# An antibody Fv against bacterial holo-[acyl-carrier-protein] synthase

A helical arginine, touched by both antibody chains in the starting design, marks this site on bacterial holo-[acyl-carrier-protein] synthase. All structures are computed, and every change in binding is a model's estimate, not a measurement.

Target: MIFGIGTDIVRVGRMQEDLDRFGDRFSERILTSGELLDFRKNANKANFLARRFAAKEATVKAMGTGFRDGIQLHDIEVTHDAQGKPILAFHGRAQEFLQAKNIAVAHISLADEKDHAVAFVTLETN

Starting Fv, numbered sequentially along each chain: VH: QVQLVQSGAEVKKPGASVKVSCKAFGYTFTSYDIHWVRQAPGQGLEWVGWIDPKDGLTNYAQKFQGRVTMTRDTSISTAYMELSRLRSDDTAVYYCARSTKWYYEFNIWGQGTMVTVSS VL: DIQMTQSPSSVSASVGDRVTIACRASESVYSFLNWYQQRPGKAPQLLIYAASTLQSGVPSRFSGSGSGTDFTLTINSLQPEDFATYYCQQSVFLTVTFGGGTKLEIK

Backbone model:
């Protein structure tokens, strides 16, 4: 059964402006340590950040909480399976929320163009 | 237990500078940002800028660029805001406030420091 | 910079009323929107952060909603201590902007 759905769109140029001005302070605000490793290898840094920012916002929209009750940006991590498909990993208070609500499956799809990134997230209960 | 304590009121003449201190108690000073927010008599809140105590990185509101300097001394858990070339419209209560790094919610505020600029 | 517009600038209400205060951003601030209460002569106090998360110790009659550009603070069953000025504040891109404030007065 679908628990919730969330979507978010992020302008890439906005990410580039803040990267140019604040460097690592900005990227570390958004990304987990695991995501930072991938970020440092990625040539298209602003697009990478836009996708991750959109993913995290779409996820908390699907949860219906926002970043509420101690749920933080770093509690939501985008990883990949062996085929490179994006997969959500949950930590801390976000993980606890999923367990309390019996949310067993999270689906994510990411897309971007030159100027925008978009994320769609669905959460399912058992 | 967790608190921010600011230095006392100041009276200054136009063209002078003022330096306000903000001492942190009861938490790890380098783990949160310090923001400065001012309020002119009868007016709303106006953000001046922030400092990250860990590395001293700052960000100032455009209106204050070139006139404000924010510093800190981590050995005594104290942040400072210095405003130069004071004008009469700089008369305000100046607050320091602690924020988390994610939403910049100001969950702890100092008591405020009245700065009066008069000829 | 992102402009924050609060409405109304003031409102008169009675104890027990439901009051709604609006905050609009000139561009999306996502959920990076916080609400403060300020009583006369006092420092502001945090009520709500991340658009809808109630700060610890704040009564449940306060609630926040919205995302993107349009946000609302609601006070259910107004109490005498709620007569104060309320501010919204955004922080989406490492800068901060406050709304102009809404003064809530006894009718």
């Amino acid at each position: 059964m679908i628990f919730g759905i969330g979507t978010d769109i992020v302008r890439v140029g906005r990410m580039q402006e803040d990267l140019d001005r604040f460097g690592d302070r900005f990227s570390e605000r958004i990304l987990t340590s695991g995501e930072l490793l991938d970020f440092r290898k990625n040539a298209n840094k602003a697009n990478f950040l836009a996708r991750r920012f959109a993913a995290k916002e779409a996820t908390v929209k699907a949860m219906g909480t926002g970043f509420r009750d101690g749920i933080q940006l770093h509690d939501i991590e985008v990883t990949h399976d062996a085929q490179g498909k994006p997969i959500l990993a949950f930590h801390g208070r976000a993980q606890e929320f999923l367990q309390a609500k019996n949310i067993a499956v999270a689906h994510i799809s990411l897309a971007d163009e030159k100027d925008h990134a978009v994320a769609f997230v669905t959460l399912e209960t058992n | 237990q967790v608190q921010l304590v600011q230095s006392g009121a100041e009276v200054k003449k136009p063209g002078a500078s003022v330096k306000v201190s903000c001492k942190a108690f009861g938490y790890t000073f380098t783990s949160y940002d310090i923001h400065w927010v001012r309020q002119a008599p009868g007016q709303g809140l106006e953000w001046v800028g922030w400092i990250d105590p860990k590395d001293g990185l700052t960000n100032y509101a455009q209106k204050f660029q070139g006139r404000v300097t924010m510093t800190r001394d981590t050995s005594i858990s104290t942040a400072y805001m210095e405003l130069s070339r004071l004008r009469s419209d700089d008369t305000a209560v100046y607050y320091c406030a602690r924020s988390t790094k994610w939403y910049y919610e100001f969950n702890i505020w100092g008591q405020g420091t009245m700065v009066t600029v008069s000829s | 910079d992102i402009q924050m517009t609060q409405s109304p600038s003031s409102v008169s209400a009675s104890v027990g009323d439901r009051v709604t205060i609006a905050c609009r951003a000139s561009e999306s601030v996502y959920s990076f929107l916080n609400w403060y209460q300020q009583r006369p002569g006092k420092a502001p106090q945090l009520l709500i952060y991340a658009a809808s998360t109630l700060q610890s110790g704040v009564p449940s009659r306060f609630s926040g909603s919205g995302s993107g550009t349009d946000f609302t603070l609601t006070i259910n069953s107004l109490q005498p201590e709620d007569f104060a000025t309320y501010y919204c504040q955004q922080s989406v891109f490492l800068t901060v902007t406050f709304g102009g404030g809404t003064k809530l007065e006894i009718k």

## The R14–D18 patch

The first candidate carries light-chain F93T, replacing a CDR-L3 ring that rests on target R14, M15 and D18. Predicted affinity is about the same, and the start remains the baseline, the best design so far. Threonine only grazes target R14, D18 and F22, but a new hydrogen bond from the light-chain S28 backbone to R14 may compensate.

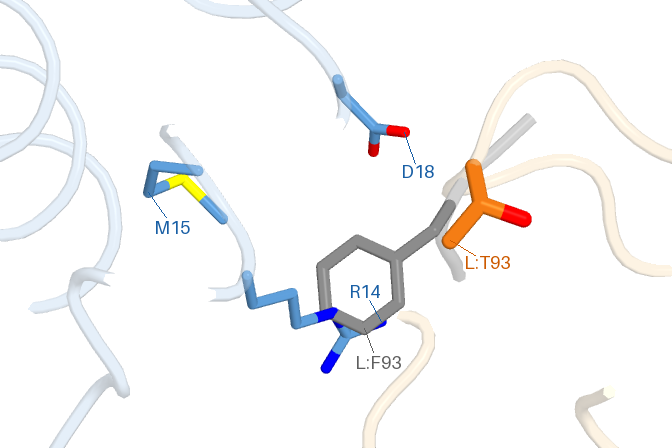
Light-chain F93T, with the old side chain gray, the new one orange, and target R14, M15 and D18 blue. These views use one predicted model apiece and draw its polar contacts as dashes; the text counts only contacts that most of the models share.

Light-chain F93Y adds a hydroxyl to the same ring. This candidate is a poorer predicted binder. It cannot be placed reliably, perhaps because tyrosine, unlike the smaller threonine, pushes a polar group too far into the site.

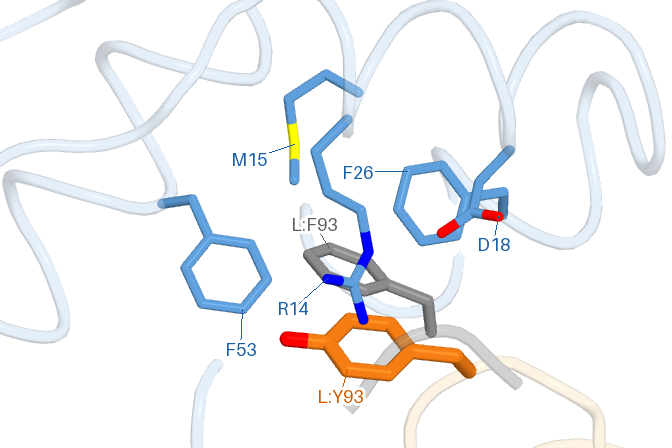
Light-chain F93Y with target R14, M15, D18, F26 and F53.

## CDR-L1 and the R29 surface

Heavy-chain W102H + light-chain Y30N replaces two aromatics. The CDR-H3 tryptophan lies against target R29 and H74, its backbone hydrogen-bonded to R29, while the CDR-L1 tyrosine meets target F53 and E57. The pair comes out behind in the prediction. No dependable pose emerges, and although lost aromatic surface is a plausible cause, neither replacement is isolated.

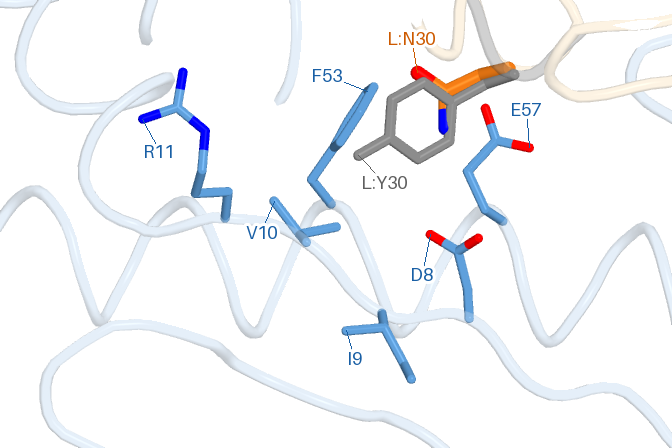
Light-chain Y30N, overlaid on the earlier pose, near target F53 and E57.

Light-chain S31D alters a CDR-L1 serine with no stable target contact. It is predicted to bind better and becomes the baseline. Aspartate hydrogen-bonds to Q72 in a target loop, and the pose shifts, taking light-chain F93 off target R14, M15 and D18. The new polar anchor may outweigh that lost packing.

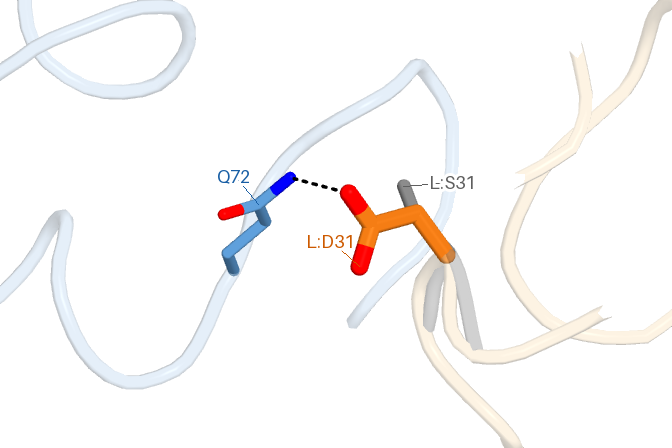
Light-chain S31D and target Q72, with the old binder overlaid on the new pose.

## The F22–R29 helix

Next is heavy-chain N59V + light-chain L94M. The CDR-H2 asparagine touches target F22, and the CDR-L3 leucine sits among target F22, R25, F26 and R29. Predicted affinity is higher, and both replacements carry forward. Each keeps its partners. Target F22 trades heavy-chain W50 for light-chain T95, target R21 bonds to the heavy-chain Y60 backbone, and light-chain F93 reaches target R29. The fit along the helix may improve, though neither replacement can claim the credit alone.

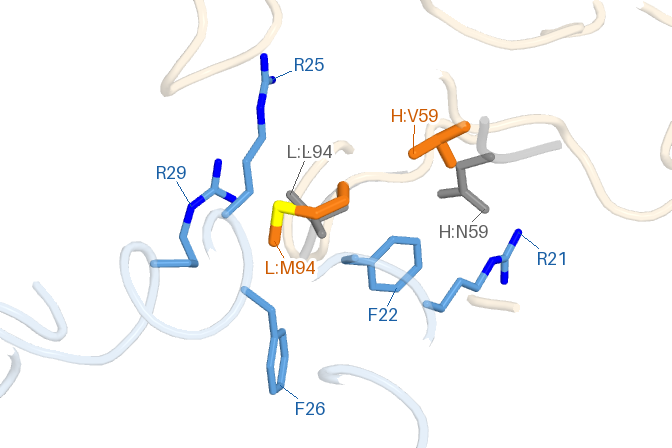
Light-chain L94M + heavy-chain N59V with target R21, F22, R25, F26 and R29.

Heavy-chain Y104D replaces a CDR-H3 tyrosine that hydrogen-bonds to target R25. The candidate comes out far behind in the prediction. Aspartate forms a salt bridge with target R29, but the pose moves and light-chain D31 loses target Q72. The charge pair apparently comes at the expense of the wider fit.

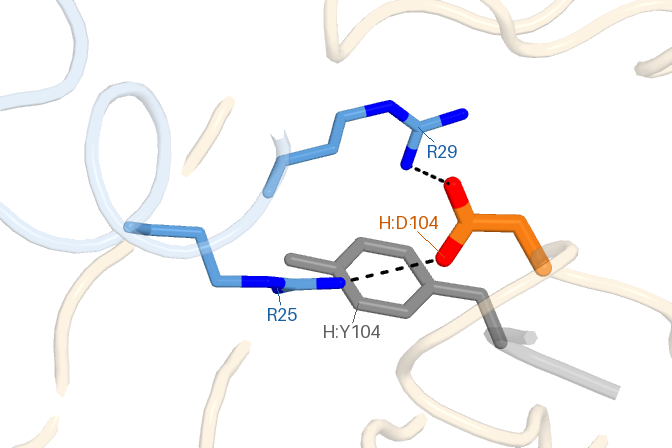
Heavy-chain Y104D with target R25 and R29.

## The E57 and R25 flanks

Light-chain Y30R replaces a tyrosine that now hydrogen-bonds to target E57 and leans on F67 and L73. Predicted affinity is much lower. There is no trustworthy pose to inspect, but a long, charged side chain may suit this largely hydrophobic patch poorly, despite the nearby glutamate.

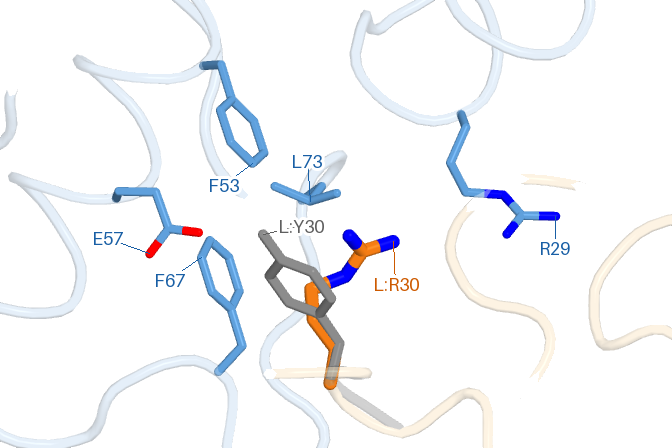
Light-chain Y30R, overlaid on the earlier pose, near target F53, E57, F67 and L73.

Heavy-chain W50R + light-chain V92F changes a CDR-H2 tryptophan lying against target R25 and a CDR-L3 valine whose backbone bonds to target R29. This pair is predicted to bind worse. Phenylalanine keeps the backbone bond and adds packing against target R29 and L73, while neighbouring light-chain F93 loses contacts. The new arginine sits close to target R25, so repulsion probably contributes.

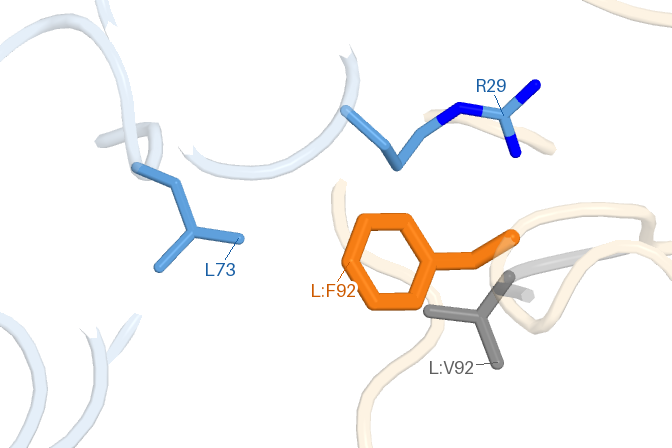
Light-chain V92F with target R29 and L73.

Heavy-chain W50Q + D52V replaces that same tryptophan and a CDR-H2 aspartate salt-bridged to target R25. The result is a far poorer predicted binder. Its placement is uncertain, but depriving R25 of both aromatic cover and a countercharge is a likely cause.

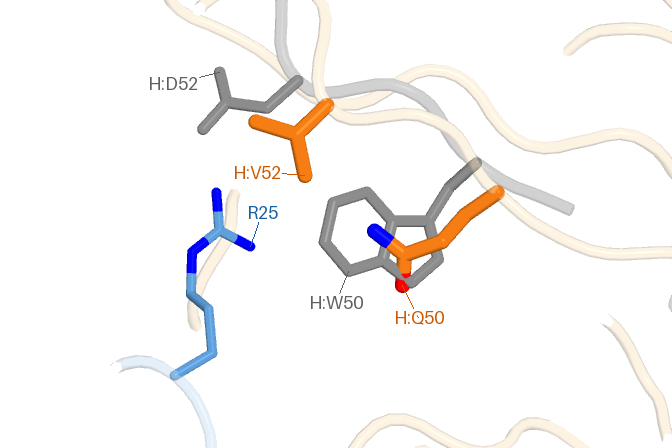
Heavy-chain W50Q + D52V with target R25.

## CDR-L1 and the F67–L73 segment

Light-chain Y30I + V92P replaces the tyrosine on target E57, F67 and L73 and the valine bonded to target R29. Predicted affinity is far lower. Isoleucine retains only F67, and proline keeps the backbone bond, while light-chain F93 leaves R29. Sparse packing by isoleucine, a stiffened CDR-L3, or both could be responsible.

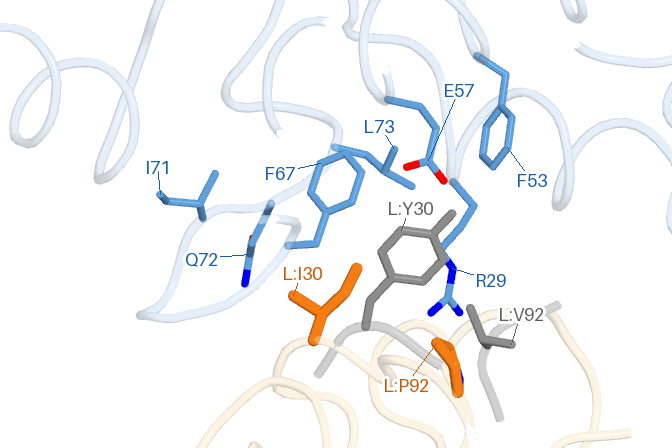
Light-chain Y30I + V92P with target R29, E57, F67 and L73.

Light-chain D31N turns the carboxylate bonded to target Q72 into an amide. It is predicted to bind much worse, and no reliable pose results. Since serine also trails aspartate, this position seems to need the negative charge or the paired acceptor oxygens.

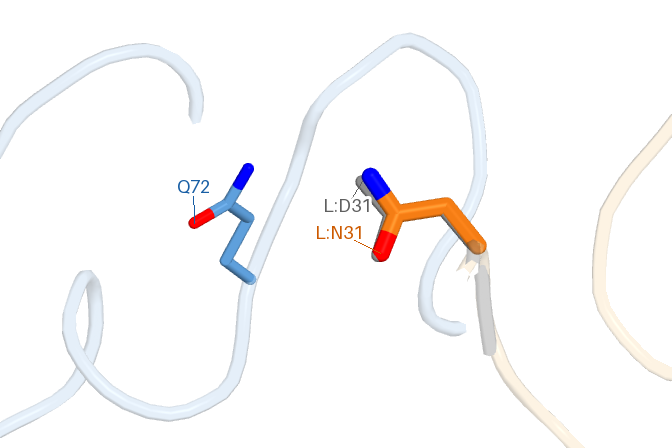
Light-chain D31N, overlaid on the earlier pose, near target Q72.

Light-chain Y30L again replaces the tyrosine contacting target E57, F67 and L73. It comes out ahead in the prediction and becomes the baseline. In a shifted pose, leucine nestles against target F53, E57 and L73. Target R25 exchanges heavy-chain D33 and W50 for D55 and L57, and heavy-chain W102 gains a hydrogen bond to target H74. Leucine, nonpolar and branched farther from the backbone than isoleucine, may have the shape that lets the Fv resettle.

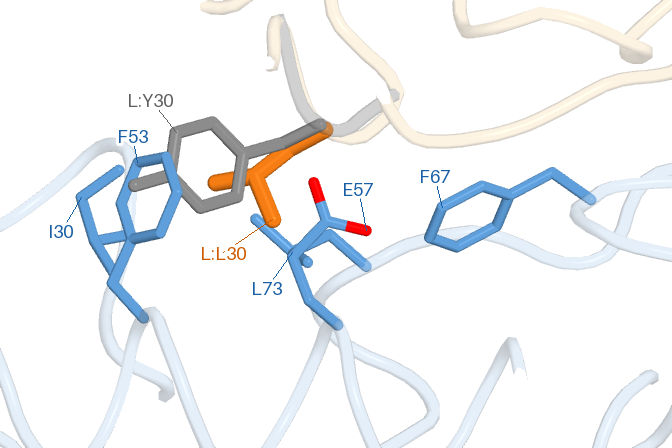
Light-chain Y30L with target F53, E57, F67 and L73, the old binder overlaid on the new pose.

## CDR-H2 and the CDR3 loops

Heavy-chain D55Y + light-chain F93Q replaces an aspartate salt-bridged to target R25 and a ring now surrounded by target R14, M15, D18, F26 and F53. This candidate is a much poorer predicted binder. Tyrosine finds no lasting contact, and glutamine reaches only D18. Other heavy-chain residues regain R25, which hints that the vacated pocket matters, but the two effects cannot be separated.

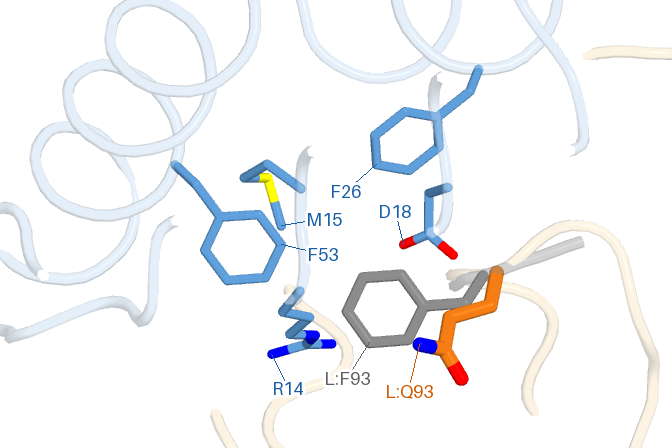
Light-chain F93Q with target R14, M15, D18, F26 and F53.

Heavy-chain V59N + W102K changes the valine on target F22 and the tryptophan that touches target E28 and both touches and hydrogen-bonds to R29 and H74. Predicted affinity is higher, and both replacements are kept. Asparagine holds F22 and adds a hydrogen bond to target R21. Lysine gives up E28 and H74 but preserves the packing and backbone bond at R29, which heavy-chain Y104 now also touches. The R21 bond may help, while the contacts show no clear benefit from lysine itself.

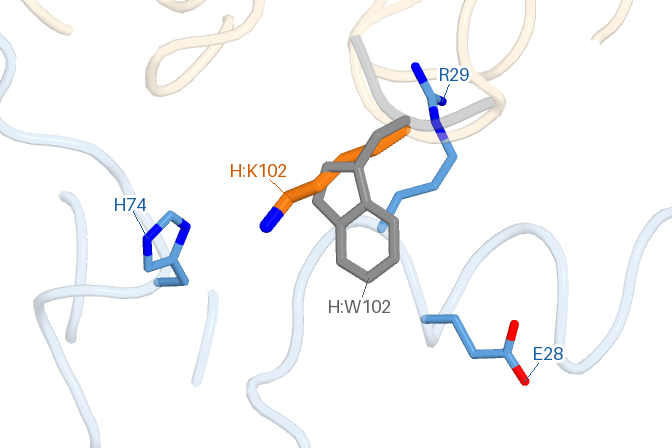
Heavy-chain W102K with target E28, R29 and H74.

## The whole interface

This last candidate is the best overall, with a confidently modelled interface and far higher predicted affinity than the start. Its net replacements are heavy-chain W102K and light-chain Y30L + S31D + L94M.

Final Fv: VH: QVQLVQSGAEVKKPGASVKVSCKAFGYTFTSYDIHWVRQAPGQGLEWVGWIDPKDGLTNYAQKFQGRVTMTRDTSISTAYMELSRLRSDDTAVYYCARSTKKYYEFNIWGQGTMVTVSS VL: DIQMTQSPSSVSASVGDRVTIACRASESVLDFLNWYQQRPGKAPQLLIYAASTLQSGVPSRFSGSGSGTDFTLTINSLQPEDFATYYCQQSVFMTVTFGGGTKLEIK

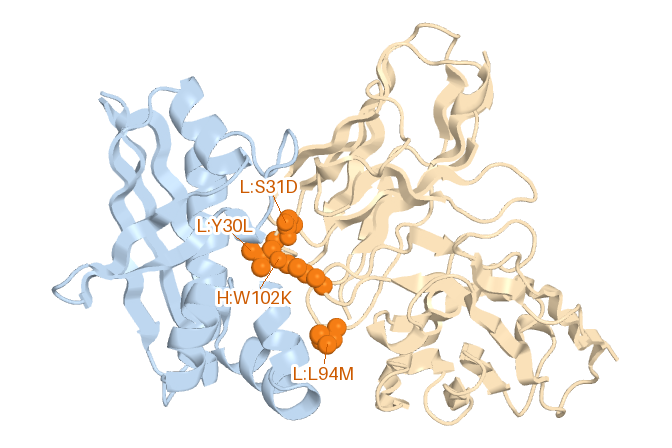
The final complex, with the target pale blue, the binder pale orange and side chains differing from the start as orange spheres.

The predictions favor enclosing target R29 with backbone hydrogen bonds from heavy-chain 101 and 102 and light-chain 91 and 92, and meeting target R25 with aspartates at heavy-chain 52 and 55. Heavy-chain N59 and light-chain M94 cover target F22 in the best model, though neither is tested alone.

On the light chain, they favor leucine at 30 against target F53 and L73, aspartate at 31 beside target Q72 and L73, and phenylalanine at 93 near target M15 and F26, although threonine is tolerated there in the starting design.

They disfavor arginine at light-chain 30, asparagine at 31, tyrosine at 93 and aspartate at heavy-chain 104. Paired replacements also argue against placing a positive charge beside target R25 or removing its acidic partners.